# Editing an antibody against a Zn-ribbon OB-fold protein

A lysine on one strand of the target, a Zn-ribbon domain-containing OB-fold protein from Euryarchaeota, formed salt bridges with two aspartates of the starting antibody Fv. Nothing was tested at the bench: all structures and binding effects are a model's predictions.

Target: MITYNEFMKNLESGDFLVLKCKKCGTLNLPPKALCQECFDSELECIKIKNKGKILSYTTIHVPSTKFKDRAPYTSAIVELEGGIKITGIVLTDPEVGKKVRIETENGAIVFR

Starting Fv: VH: QVQLQESGPGLVAPSQSLSITCTVSGFSLTGYDVNWVRQPPGKGLEWLGMIWTDGSTSYNSALKSRLSISKDNSKSQVFLKMNSLHTDDTARYYCARDLQGFGVYWGQGTTLTVSS VL: DIVLTQSPASLSASVGETVTITCRASGNVGKNFAWYQQKQGKSPQLLVYYLSSLEDGVPSRFSGSGSGTQYSLKINSLQPEDFGSYYCQHSRGSTSTFGGGTKLEIK

Here is the predicted structure of the unmutated complex.
């Protein structure tokens, strides 16, 4: 089993690790003990591309901190290989269908 | 840069055994499963089996008694062996890198002819 | 084992037409469903995976859909390069099956 901290550390090194169900083939984000689709416990760790496409996004225009002069920031749901979906901050101009790389910045998932 | 390439004997007599090698580059066999698929001339695709990252295998139930899949991670090679060949085993044989049971990157395939 | 019944076995169509190829599964395979294109003499190429996700480089005129046991590949506005053979595939852990194929020919 891969903990969230282990997942993030590997992603910092450029390795996007996921858990493939040996029963149904579904890819699951770590950490998981059971497949999200069929609940089987035989999961294998594999690497996938750290690239995906933006499915949806929301742009936050209200700066509520000391960083009032920062550009608005955008949170997005990105789809990767095998239908994996993750949420993070978009660091490029957002557009549904836009291809992005998945990276880490300051302990958070970002899309460039 | 992901590449798979099949190599095999080309021509084999009936009742003999087949050994085909899939050589991979651009990825590690410790991180990806590999599928085997064949296609008889003029016919459709037939899944033969797969080898998981941990070396375990799964096979097409109709062919299971004659198939063996293995790999050598350090040589970046996956092996398909088939015993007791029939003329019906004449086909183009492919290896493909797996994603959820689907071939994403395919080799060019190698043709096996089973003939006396 | 899940059996995939793909139809039609052959299809003639003109450039610019919209066609639909169907695949019926003998049981529910969920989202572990894919479509391939194969041009004569070439290796199969993945078009759609995980039911409806387009593989990189595949034109948006291709779309996959389905639920339960009924699955479809739709090709809008056919182009000359779309003629060839098409296969559906399910994969469910340690088992996988292809459909019988559809040959798409220019009318």
């Amino acid at each position: 089993m891969i903990t969230y901290n282990e997942f993030m550390k590997n992603l910092e090194s450029g390795d996007f690790l996921v858990l493939k169900c040996k029963k149904c083939g579904t890819l699951n984000l770590p950490p998981k003990a059971l497949c999200q689709e069929c609940f089987d416990s035989e999961l294998e760790c594999i690497k996938i591309k750290n690239k995906g496409k933006i499915l949806s996004y929301t742009t936050i225009h209200v700066p509520s901190t000391k960083f009032k002069d920062r550009a608005p920031y955008t949170s997005a749901i990105v789809e990767l290989e095998g239908g994996i979906k993750i949420t993070g901050i978009v660091l490029t101009d957002p557009e549904v269908g836009k291809k992005v790389r998945i990276e880490t910045e300051n302990g958070a998932i970002v899309f460039r | 840069q992901v590449q798979l390439q099949e190599s095999g004997p080309g021509l084999v007599a009936p009742s003999q055994s087949l050994s085909i090698t899939c050589t991979v580059s651009g990825f590690s066999l410790t991180g990806y499963d590999v599928n085997w698929v064949r296609q008889p001339p003029g016919k459709g695709l037939e899944w033969l089996g797969m080898i998981w990252t941990d070396g375990s295998t799964s096979y097409n139930s109709a062919l299971k008694s004659r198939l063996s899949i293995s790999k050598d991670n350090s040589k970046s090679q996956v092996f398909l062996k088939m015993n007791s060949l029939h003329t019906d085993d004449t086909a183009r044989y492919y290896c493909a890198r797996d994603l959820q049971g689907f071939g994403v990157y395919w080799g060019q395939g190698t043709t096996l002819t089973v003939s006396s | 084992d899940i059996v995939l019944t793909q139809s039609p076995a052959s299809l003639s169509a003109s450039v610019g037409e919209t066609v639909t190829i169907t695949c019926r599964a003998s049981g529910n395979v969920g989202k572990n469903f894919a479509w391939y294109q194969q041009k004569q003499g070439k290796s199969p190429q993945l078009l759609v995976y995980y039911l409806s996700s387009l593989e990189d480089g595949v034109p948006s005129r291709f779309s996959g859909s389905g639920s339960g046991t009924q699955y479809s590949l739709k090709i809008n506005s056919l182009q000359p390069e779309d003629f060839g053979s098409y296969y559906c595939q399910h994969s469910r852990g340690s088992t996988s099956t292809f459909g019988g194929g559809t040959k798409l020919e220019i009318k």

Numbering is sequential along each chain. Each trial was compared with the best design so far, called the reference.

## Trial 1

Heavy-chain Q100W with light-chain S53K ranked lower than the start. Q100, in CDR-H3, had rested against target L27, while S53 had no steady partner. The variant could not be placed reliably, perhaps because tryptophan was too bulky or lysine unwelcome on this lysine-rich surface.

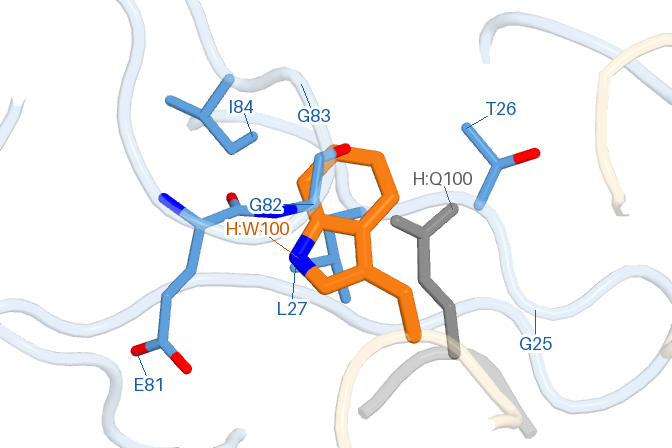
Heavy-chain Q100W overlaid on the reference pose near target L27, with the old side chain gray, the new one orange and target residues blue. Dashes in these pictures mark polar contacts in a single prediction; only those that persist from model to model count as bonds in the text.

## Trial 2

Heavy-chain D33Y and light-chain R92E gave a poorer predicted binder. D33, in CDR-H1, had paired with target K20, the lysine between the two aspartates, and R92 had only grazed target K23 and C24. The pose became uncertain, plausibly because tyrosine cannot form that salt bridge.

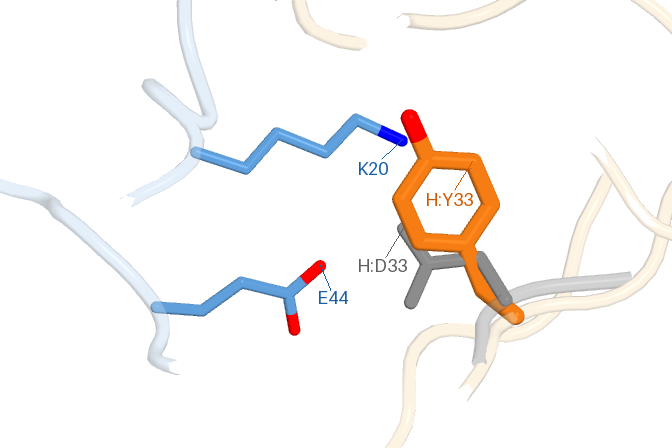
Heavy-chain D33Y overlaid on the reference pose, with target K20 and E44.

## Trial 3

Heavy-chain W52Q and T53L were predicted to weaken binding. In CDR-H2, W52 had lain against target K22 and E44, and T53 had hydrogen-bonded to E44. No dependable pose emerged, and losing either the broad ring or the hydroxyl could be responsible.

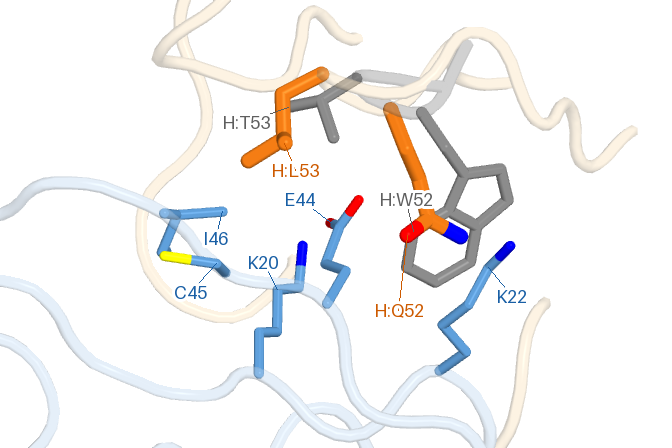
Heavy-chain W52Q and T53L overlaid on the reference pose, with target K22 and E44.

## Trial 4

With heavy-chain D98W and light-chain N32W, the Fv was less likely to bind, by the model. D98 had made the other salt bridge to target K20, and N32 a hydrogen bond to the target's C24 backbone. Large rings may have fitted poorly in these polar spots, though the pose was too doubtful to tell.

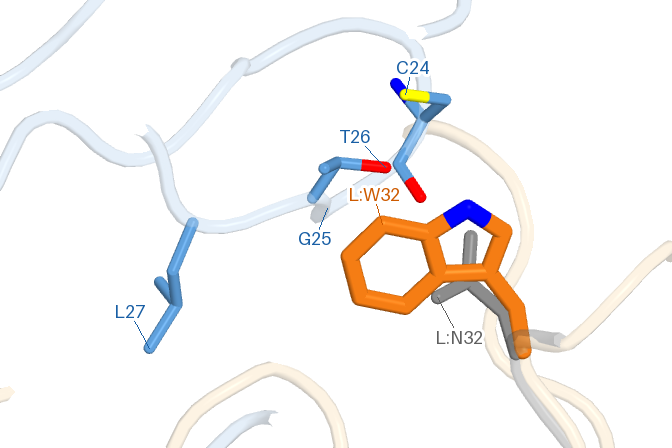
Light-chain N32W overlaid on the reference pose, beside target C24 to L27.

## Trial 5

Heavy-chain Y32N plus light-chain Y49S was expected to be a weaker binder. The tyrosines had leaned on target K47 and E81, respectively. Their smaller replacements left the placement unresolved, possibly because they offered less surface to those long side chains.

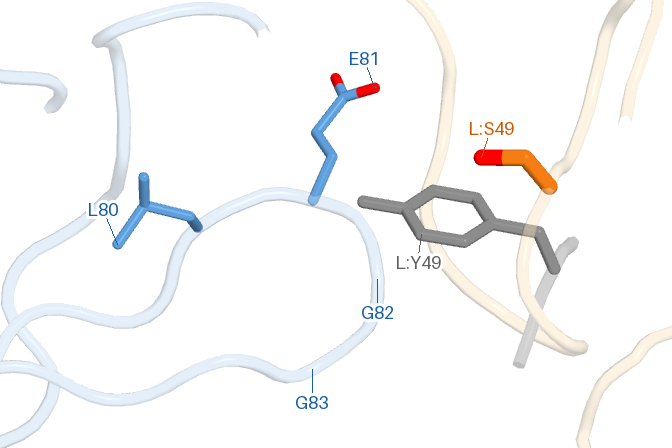
Light-chain Y49S with target L80 to G83.

## Trial 6

Heavy-chain M50V and D98A ranked lower. M50 had merely brushed target K20, whereas D98 had paired with its charge. The model found no convincing pose. Because alanine adds no bulk, this second setback at D98 pointed toward the lost charge, without isolating it.

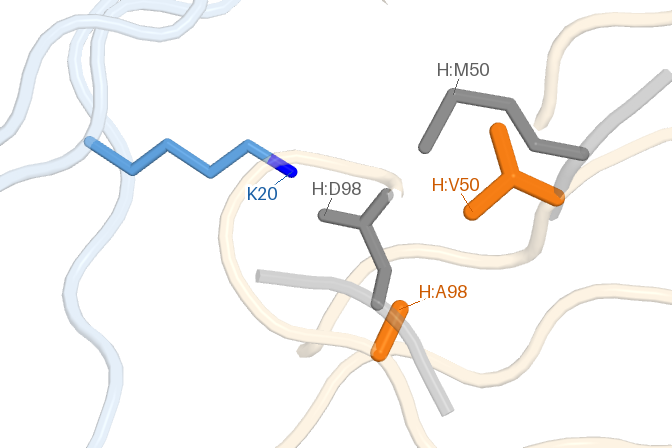
Heavy-chain D98A and M50V with target K20.

## Trial 7

Heavy-chain L99K with light-chain Y49N made a poorer predicted binder. Both original residues had nestled against target E81. Lysine could in principle pair with that glutamate, but no reliable pose supported this, and the leucine and ring may have covered it better.

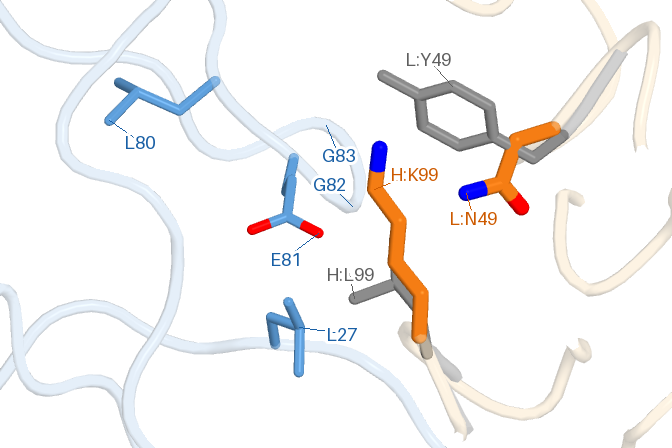
Light-chain Y49N and heavy-chain L99K overlaid on the reference pose around target E81.

## Trial 8

Heavy-chain D33N and light-chain R92K were predicted to weaken binding, leaving the pose in doubt. R92K kept the charge at a marginal contact. D33N removed a possible repulsion from target E44 but also the salt bridge to K20, which may have mattered more.

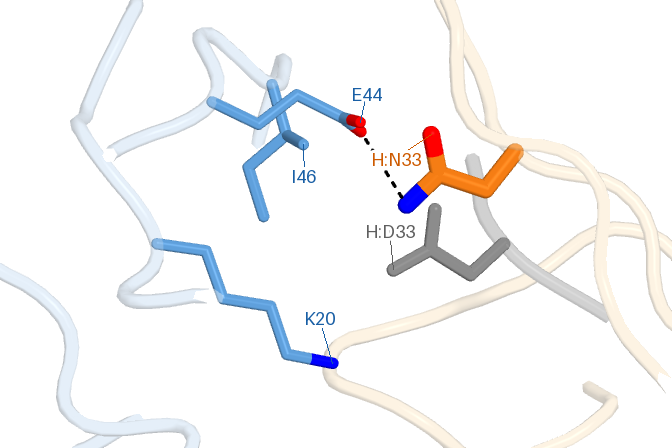
Heavy-chain D33N with target K20, E44 and I46.

## Trial 9

Heavy-chain S56E and light-chain D56R lowered the ranking. S56 had hydrogen-bonded to target K22, and D56 had sat at the fringe of target K49. The new placement was uncertain. Glutamate may have been too long, or arginine repelled by the target's lysines.

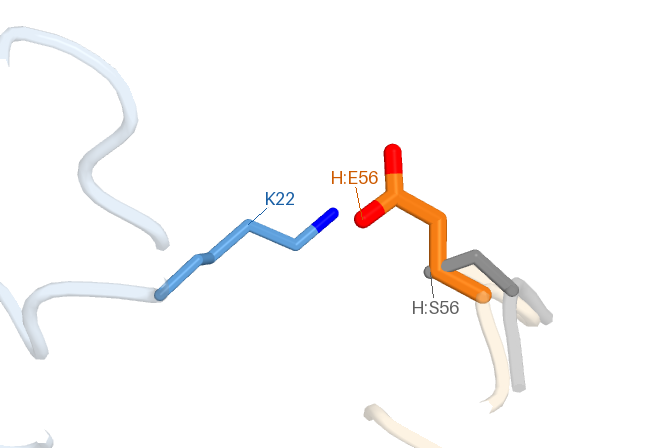
Heavy-chain S56E overlaid on the reference pose, with target K22.

## Trial 10

Heavy-chain G101E with light-chain Y49T was less likely to bind, by the model. G101 had lain just within reach of target K20, and Y49 against E81. No trustworthy pose resulted. Glutamate may have crowded CDR-H3, and the framework tyrosine's ring was again missing.

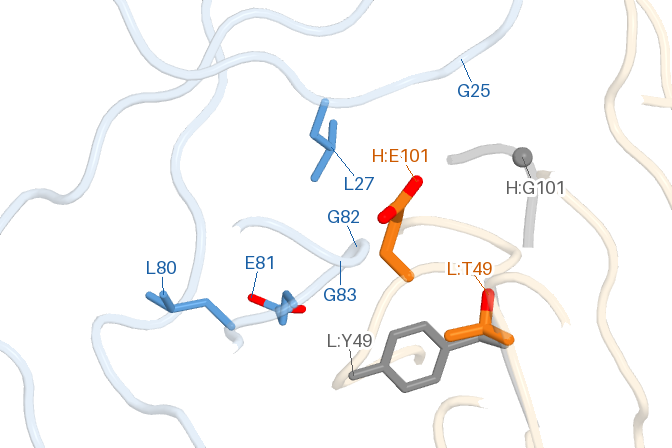
Heavy-chain G101E and light-chain Y49T overlaid on the reference pose, with target G25, L27 and L80 to G83.

## Trial 11

Heavy-chain D33E and T53K yielded a weaker expected binder with no settled pose. Glutamate kept the charge facing target K20 but lengthened its reach, while lysine replaced the hydroxyl beside target E44. Suitable charges seemed insufficient without the original geometry.

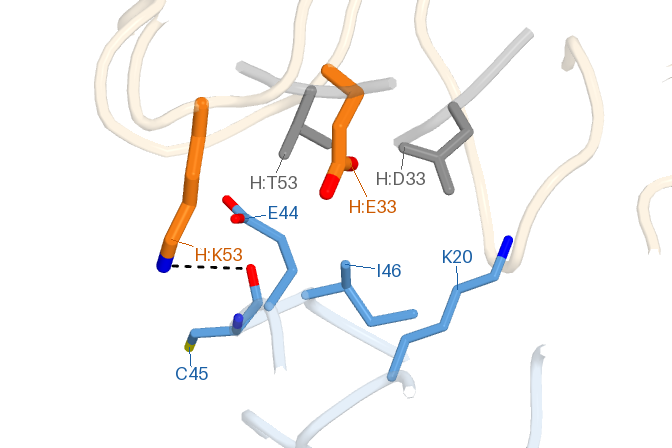
Heavy-chain T53K and D33E with target K20 and E44 to I46.

## Trial 12

Heavy-chain Y32H with light-chain S53L ranked far higher and became the reference. Histidine kept a ring against target K47, unlike the earlier asparagine. Leucine, in CDR-L2, covered target G82, where serine had made no steady contact. Glycine leaves the backbone exposed, which may suit a nonpolar neighbor.

Nearby, light-chain Y49 traded its packing on target E81 for a hydrogen bond to the G82 backbone. Light-chain Y50 left G82 and hydrogen-bonded to target T26, and light-chain N32 settled against target C24. Neither edit was tried alone, so the credit belonged to the pair.

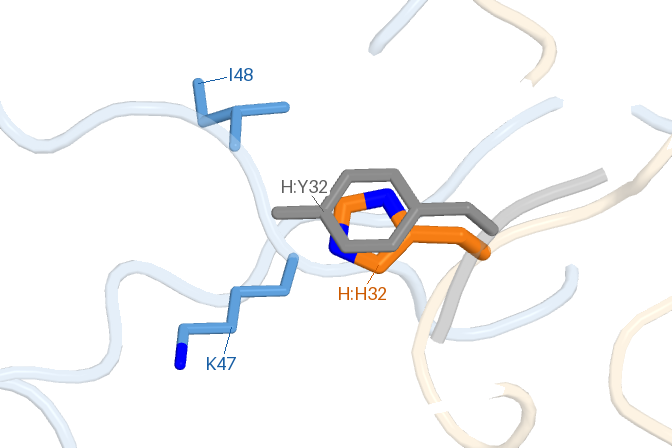
Heavy-chain Y32H with target K47 and I48.

## Trial 13

Heavy-chain G31F and light-chain S94L were predicted to strengthen binding, and both were carried forward. Phenylalanine preserved glycine's backbone hydrogen bond with target K47 and added packing against L17, C45, I46 and K47, a largely nonpolar patch suited to a ring. Leucine rested on target K22, which serine had only skimmed. Either gain in buried surface could have helped.

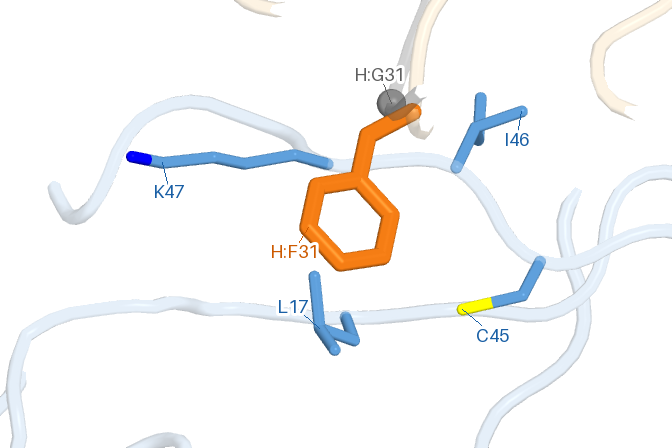
Heavy-chain G31F with target L17, C45, I46 and K47.

## Trial 14

Heavy-chain W52A with light-chain N32R was a poorer predicted binder than the new reference. Arginine reproduced asparagine's contacts with target C24, but alanine lost tryptophan's packing on target K22 and scarcely reached E44. Heavy-chain Q100 also lost a hydrogen bond to the target's G25 backbone, and light-chain Y50 let go of T26. The missing ring was a plausible cause.

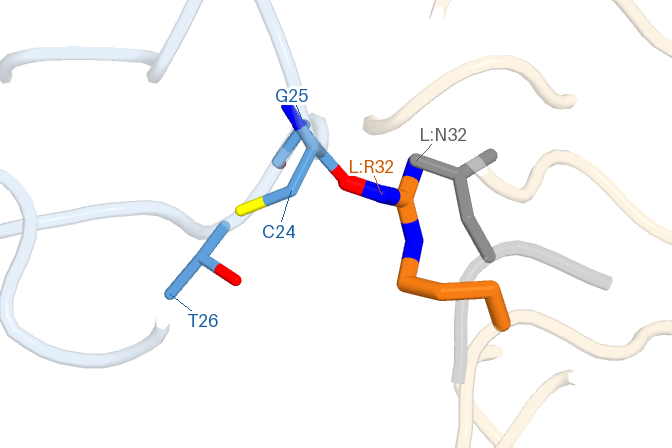
Light-chain N32R with target C24, G25 and T26.

## Trial 15

Heavy-chain W52L and Q100L ranked lower. L52 still touched target K22 and E44, and L100 added target T26 to its neighbors but could not keep glutamine's hydrogen bond to G25. Heavy-chain S56 lost its bond to K22, and light-chain Y50 its packing on T26. Nonpolar contact apparently did not make up for those losses.

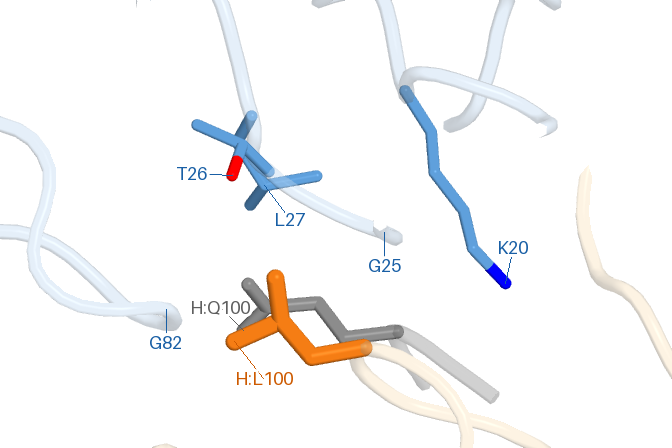
Heavy-chain Q100L with target K20, G25, T26, L27 and G82.

## Trial 16

Heavy-chain S58G and V104E gave a better predicted binder, and both were kept. Position 58 had no steady contact before or after. Unlike valine, E104 in CDR-H3 reached the target, forming a salt bridge with K49, though near the like-charged E81. Light-chain D56 gained a salt bridge to target K99. These pairs may have outweighed the packing lost by light-chain N32, Y50 and L94.

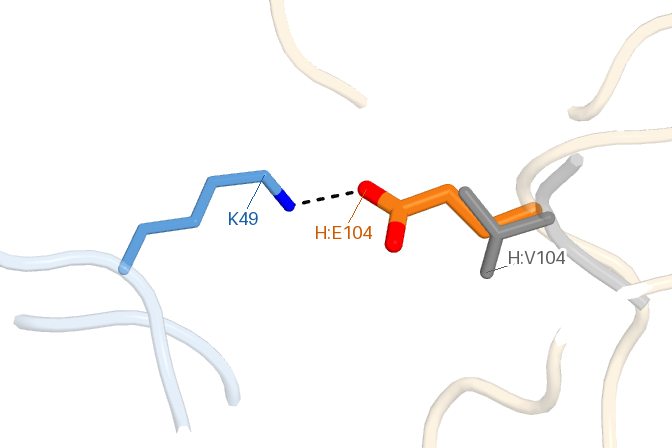
Heavy-chain V104E with target K49.

## What the target wants

The best design came from trial 16. It ranked far higher than the start and had a confidently modelled interface, carrying heavy-chain G31F, Y32H, S58G and V104E with light-chain S53L and S94L.

Final Fv: VH: QVQLQESGPGLVAPSQSLSITCTVSGFSLTFHDVNWVRQPPGKGLEWLGMIWTDGSTGYNSALKSRLSISKDNSKSQVFLKMNSLHTDDTARYYCARDLQGFGEYWGQGTTLTVSS VL: DIVLTQSPASLSASVGETVTITCRASGNVGKNFAWYQQKQGKSPQLLVYYLSLLEDGVPSRFSGSGSGTQYSLKINSLQPEDFGSYYCQHSRGLTSTFGGGTKLEIK

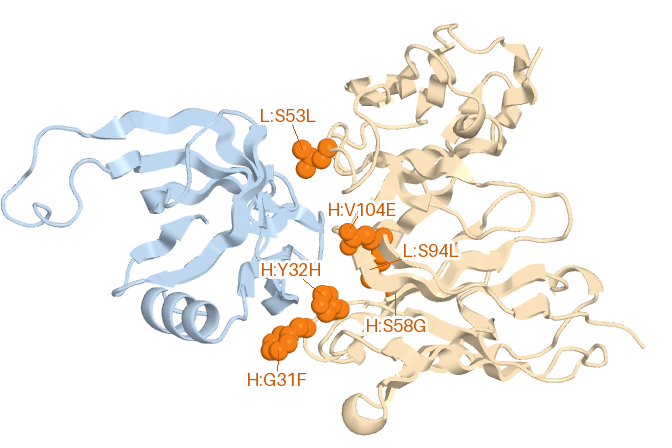
The final complex, with the target pale blue, the binder pale orange and side chains changed from the start as orange spheres.

The predictions favored acidic partners for the target's lysines: heavy-chain D33 and D98 for K20, heavy-chain D54 for K22, heavy-chain E104 for K49 and light-chain D56 for K99. They also favored heavy-chain rings, with F31 on the patch around target L17 and I46, H32 against K47, and W52 across K22 and E44. Leucines suited target E81 (heavy-chain L99) and G82 and G83 (light-chain L53).

Hydrogen bonds completed the modelled interface, from heavy-chain T53, S56 and Q100 to target E44, K22 and G25, and from light-chain Y49, Y50 and G93 to target G82, T26 and K23.

The predictions argued against altering the aspartates at K20, shrinking heavy-chain W52 or light-chain Y49, or replacing heavy-chain T53 or Q100. Since every edit came with a partner, these preferences for single positions remain inferences.